Interviewer: The target is an HNH endonuclease signature motif containing protein from Bacillaceae, possibly a single domain of it: MKFYQLKRKKKKHKISEVERDRCKSYFYYGCAYCGLSEIDHFKVNNQKLHLDHVDPSGANDLSNNVPACKSCNSSKGTNSLYSWYLNKSFYRLERYDLLLKWLNEDYKIALE

The starting minibinder is: MSEKEAEREKLREAARALRKDWREFLEDLEERRKKSGDPNAPVTEEDYKRAEKLEEDFRKLREEFKKV

Co-folded model of the target and the binder:
Amino acid sequence: MKFYQLKRKKKKHKISEVERDRCKSYFYYGCAYCGLSEIDHFKVNNQKLHLDHVDPSGANDLSNNVPACKSCNSSKGTNSLYSWYLNKSFYRLERYDLLLKWLNEDYKIALE
Amino acid sequence: MSEKEAEREKLREAARALRKDWREFLEDLEERRKKSGDPNAPVTEEDYKRAEKLEEDFRKLREEFKKV
């Protein structure tokens, strides 16, 4: 029964593996915030990049999720993007622009 | 052009305008940091207010996109 699996995945992990991979591909398989590659992240943390809620009170789908390294995920916590990211030493205008583009429009490509 | 297509195009224009405002804000911040000689100079209270407004405007626009 897909129903119970879908509900549980929606609660914790609303995003399919295909959708997750497309999201990571959009961000060049790197942390959306600091740019740390998934390969390098795995070497240090023995984990792939996580999908992080950009707006902590927002949707549990791709319109509100981006790949993030363990360090950025912990550092951002429940803070909003604007209150957290603009003061980070790794902040870059082009990354912020890409974040906005994904969150407002391009996430739809991954939902196919 | 259908009414739905016209409404979607209006929302896309608003989105482009809002992203342009965001880009201008971010470029201004970057320029001020370069001028100060500290690439990590703190974001000012005025900057936070502008960022908060811009983020709220994006939230509202996303809600409107869901309706079309």

Designer: All structures and binding outcomes here are computer predictions, and none is a measurement.

Interviewer: The first design is p.Trp22Leu, in the binder's first helix. What does the tryptophan touch?

Designer: That is unclear, because the starting binder cannot be placed reliably on the target. With leucine, predicted binding is reduced. The placement stays uncertain, so any role for the lost aromatic ring is a guess.

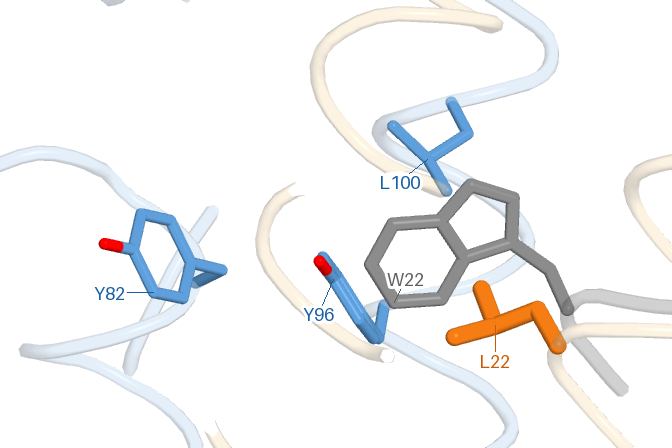
Close-up of p.Trp22Leu with target Tyr82, Tyr96 and Leu100, showing the old side chain in gray, the new one in orange and target residues in blue. Throughout, dashed lines are the polar contacts of just the one model drawn; the text goes by what most predictions agree on, which may be fewer bonds.

Interviewer: What about p.Tyr48Arg, in the second helix?

Designer: The tyrosine has no dependable contacts to report. Swapping its ring for a flexible, positive side chain is predicted to be harmful, and there is no trustworthy interface to show why.

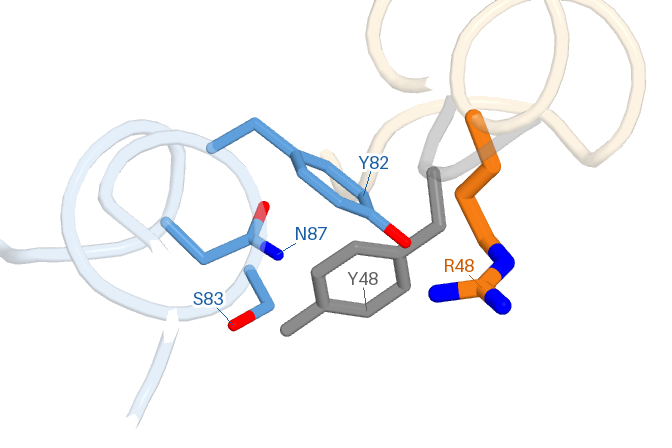
Close-up of p.Tyr48Arg with target Tyr82, Ser83 and Asn87.

Interviewer: And p.Ala41His?

Designer: This alanine sits in the loop between the helices, with no known partner. The larger histidine is expected to hurt, for reasons the unsettled model leaves open.

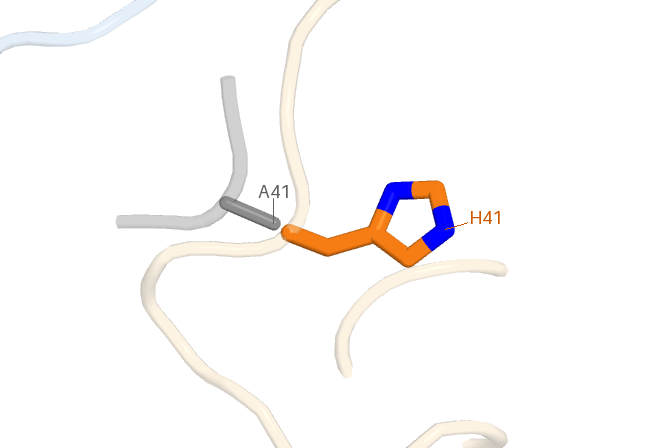
Close-up of p.Ala41His, with no target residue near enough to draw.

Interviewer: How does p.Phe25Leu fare, back in the first helix?

Designer: The phenylalanine's contacts are likewise uncertain. The design is predicted to bind worse. Leucine keeps the position hydrophobic with less bulk, but no clear binding arrangement emerges.

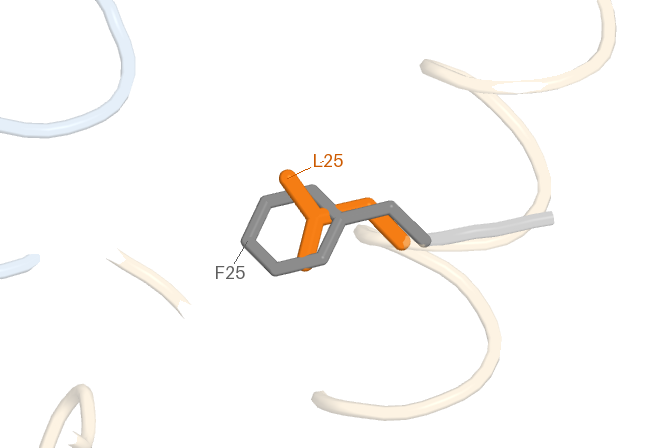
Close-up of p.Phe25Leu, with the old binder laid onto the new pose and no target residue near enough to draw.

Interviewer: What does p.Tyr48Val do?

Designer: It replaces the same unplaced tyrosine with a small hydrophobic residue. Predicted binding is reduced, and the docking remains doubtful. Neither valine nor arginine has the ring or its hydroxyl, so either feature might matter.

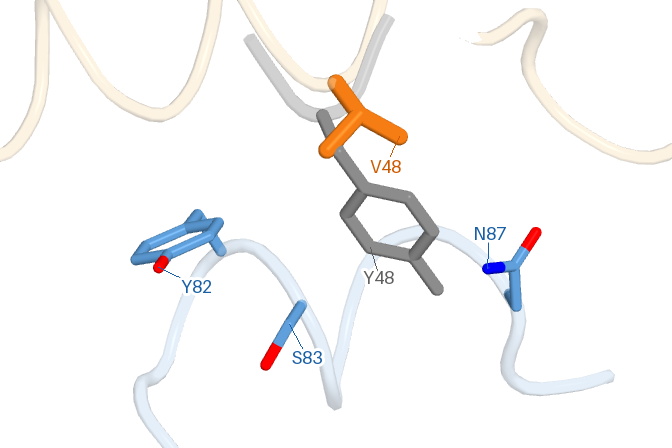
Close-up of p.Tyr48Val with target Tyr82, Ser83 and Asn87.

Interviewer: Next is p.Leu26Ile, a change of shape in the first helix.

Designer: I cannot assign the leucine a partner. Isoleucine is predicted to be harmful, again without a reliable fit. It branches nearer the backbone and suits helices somewhat less, which is one possible reason.

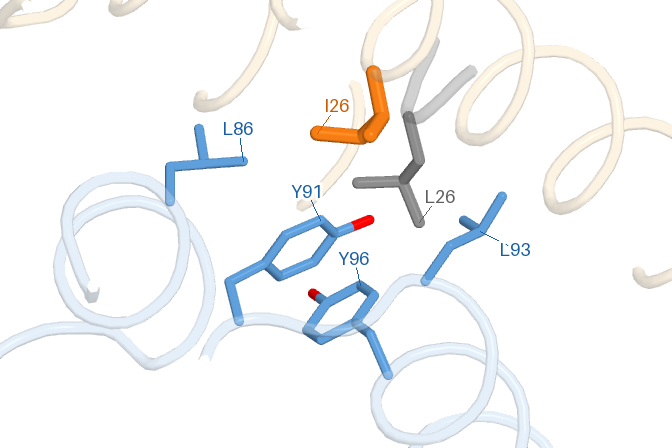
Close-up of p.Leu26Ile with target Leu86, Tyr91, Leu93 and Tyr96.

Interviewer: And p.Glu52Leu, in the second helix?

Designer: What the glutamate touches is unresolved. Trading its charge for a hydrophobic side chain is expected to hurt, and the model offers no firm contacts to explain that.

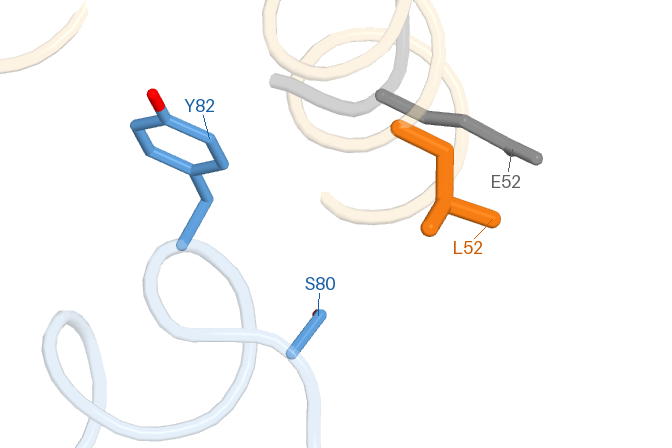
Close-up of p.Glu52Leu with target Ser80 and Tyr82.

Interviewer: What happens with p.Pro42Met, in the loop?

Designer: The proline has no established target contact. This design is predicted to bind worse and remains hard to place. Methionine might loosen a loop that proline stiffens, though that is speculation.

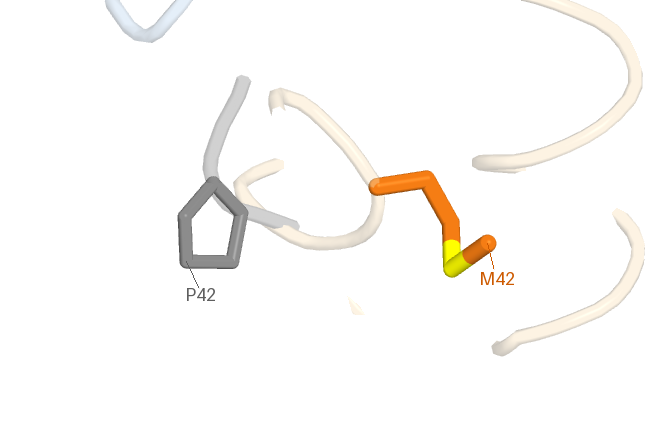
Close-up of p.Pro42Met, with the old binder laid onto the new pose and no target residue near enough to draw.

Interviewer: How about p.Glu30Asp, in the first helix?

Designer: The glutamate's partners are also unknown. Predicted binding is improved, and the binder now takes a credible position. Its Asp30 hydrogen-bonds to target Tyr91 and rests against both that residue and target Leu93. The shorter side chain may hold the same charge at a better distance from the tyrosine. This design becomes the template, the one that later substitutions build on and are compared with.

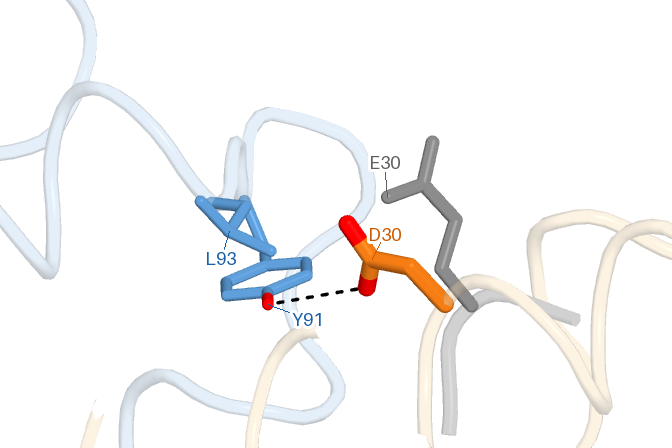
Close-up of p.Glu30Asp with target Tyr91 and Leu93.

Interviewer: On that template, what does p.Ala15Thr do?

Designer: The alanine, in the first helix, only grazes target Asn104. With threonine, predicted binding is greatly improved, and the template now carries both substitutions. Thr15 lies against target Asn104 and Glu105. Binder Arg19 gains a salt bridge to target Glu105, and binder Arg62 hydrogen-bonds to target Asn104 instead of the backbone of target Ser63. Binder Phe25 leaves target Leu86, and binder Lys66 loses its salt bridge to target Asp61. The added bulk seems to reseat the binder, so the gain probably extends beyond threonine's own contacts.

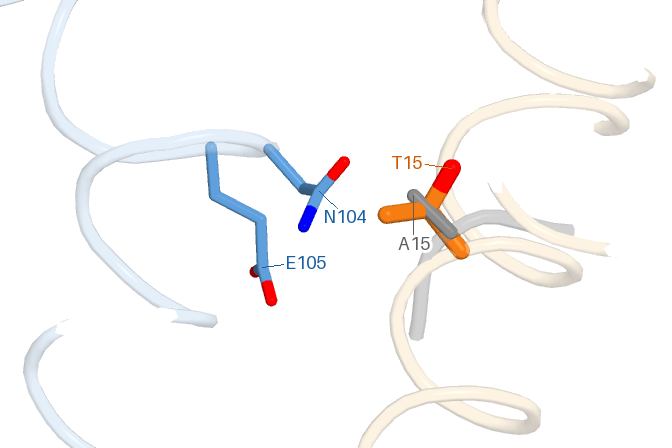
Close-up of p.Ala15Thr with target Asn104 and Glu105.

Interviewer: What about p.Trp22Phe?

Designer: In this template, the tryptophan lies against target Tyr96 and Leu100. Phenylalanine is predicted to be helpful and joins the template. It keeps those contacts, while binder Glu52 gains a hydrogen bond to target Tyr82, and binder Glu55 to target Tyr96. A smaller ring may let the second helix settle closer while still covering the hydrophobic patch.

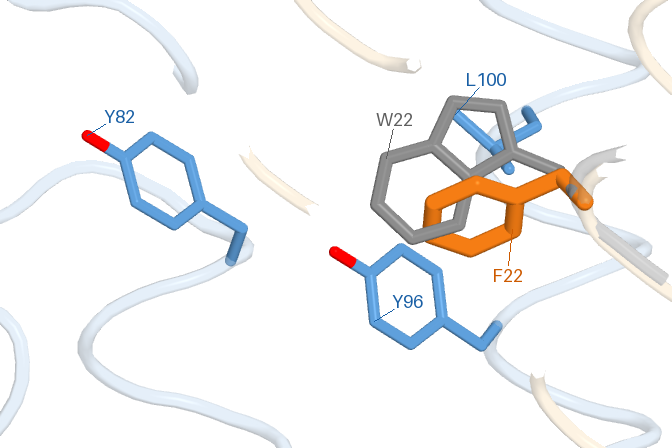
Close-up of p.Trp22Phe with target Tyr82, Tyr96 and Leu100.

Interviewer: Then comes p.Glu52Phe.

Designer: The glutamate leans on target Tyr82 and hydrogen-bonds to it. Predicted binding is essentially unchanged, so the template keeps glutamate. Phenylalanine loses the bond but still touches the tyrosine, and ring contact may compensate. Leucine offers neither a ring nor a hydrogen bond, though its poorer result comes from a different background.

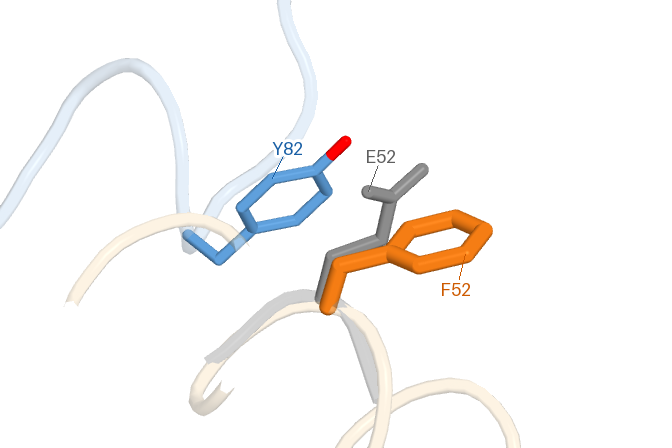
Close-up of p.Glu52Phe with target Tyr82.

Interviewer: What does p.Phe22Ile do?

Designer: It removes the ring that covers target Tyr96 and Leu100. The design is predicted to bind far worse, and the binder loses its well-defined position. Together with the leucine result, this suggests that the patch needs a flat aromatic surface and that hydrophobicity alone is insufficient.

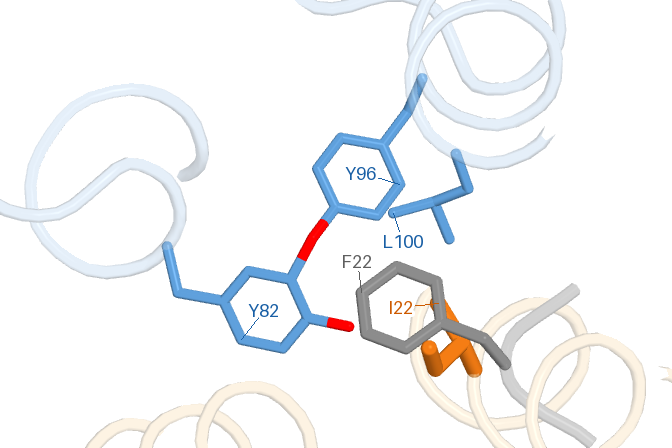
Close-up of p.Phe22Ile with target Tyr82, Tyr96 and Leu100.

Interviewer: And p.Glu55Lys, in the second helix?

Designer: The glutamate sits against target Tyr82 and hydrogen-bonds to its backbone and to target Tyr96. Reversing the charge is expected to hurt badly, and no dependable complex remains. Lysine's side chain cannot accept hydrogen bonds, so it probably cannot take over this link between the tyrosines.

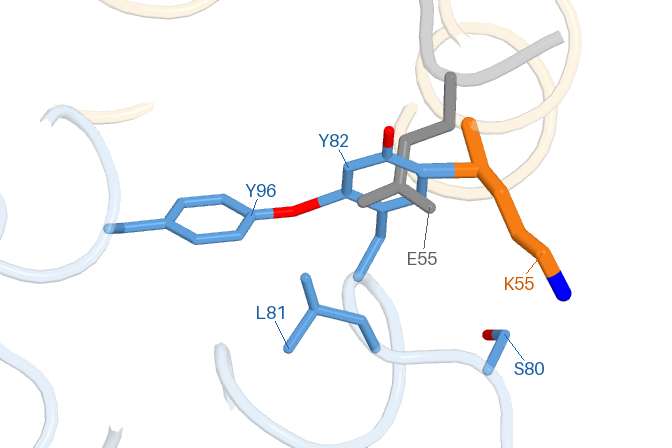
Close-up of p.Glu55Lys with target Ser80, Leu81, Tyr82 and Tyr96.

Interviewer: How does p.Arg62Pro fare, further along that helix?

Designer: The arginine hydrogen-bonds to target Asn104. With proline, predicted binding is sharply reduced and the placement becomes uncertain. Proline cannot donate that bond and tends to break helices, and this design cannot separate the two effects.

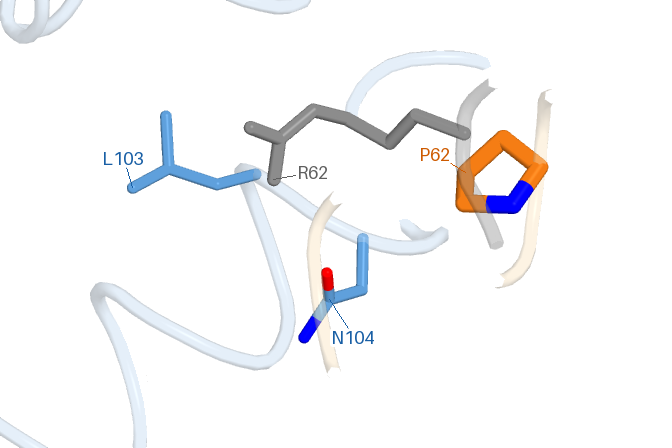
Close-up of p.Arg62Pro with target Leu103 and Asn104.

Interviewer: What about p.Arg16Gln, in the first helix?

Designer: The arginine just brushes target Glu105. Glutamine is predicted to be harmless but brings no clear gain, so the template stays. It makes similarly faint contact, suggesting that the positive charge contributes little here.

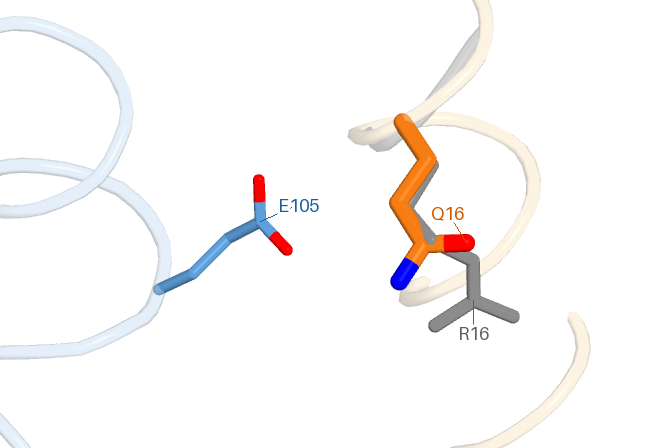
Close-up of p.Arg16Gln with target Glu105.

Interviewer: Which design is best overall?

Designer: The template with p.Ala15Thr + p.Trp22Phe + p.Glu30Asp. It is predicted to bind far better than the starting binder, with a confidently modelled interface.

Its sequence is: MSEKEAEREKLREATRALRKDFREFLEDLDERRKKSGDPNAPVTEEDYKRAEKLEEDFRKLREEFKKV

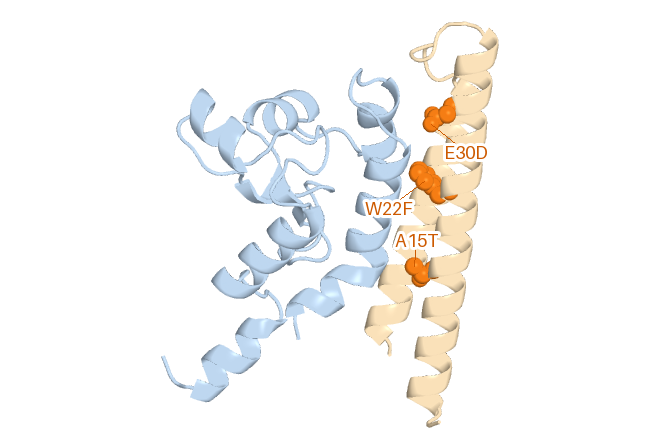
The whole final complex, with the target in pale blue, the binder in pale orange and the side chains that differ from the start as orange spheres.

Interviewer: What does this target want from a binder?

Designer: The predictions favor a hydrophobic center with polar contacts around it. On the binder's first helix, that means a compact aromatic at position 22 against target Tyr96 and Leu100, and leucine at 26 against target Tyr91, Leu93 and Tyr96. They are flanked by a short acid at 30 for target Tyr91 and threonine at 15 beside target Glu105.

On the second helix, the predictions favor tyrosine at 48, which touches target Tyr82 and Ser83 and hydrogen-bonds to target Asn87. They also favor glutamate at 55, linking target Tyr82 and Tyr96, and arginine at 62, reaching target Asn104.

Other modelled contacts are untested by substitution. Binder Arg19 forms salt bridges with target Asp97 and Glu105, and binder Arg23 with target Asp97. Binder Arg33 and Val43 engage target Leu86 and Asn87, while binder Phe58 covers target Leu100 and Asn104.

Binder position 16 tolerates glutamine, and 52 takes glutamate or phenylalanine. The predictions argue most strongly against isoleucine at 22, lysine at 55 and proline at 62. With less structural support, they also disfavor leucine at 22, 25 or 52, isoleucine at 26, arginine or valine at 48, and histidine at 41 or methionine at 42 in the loop.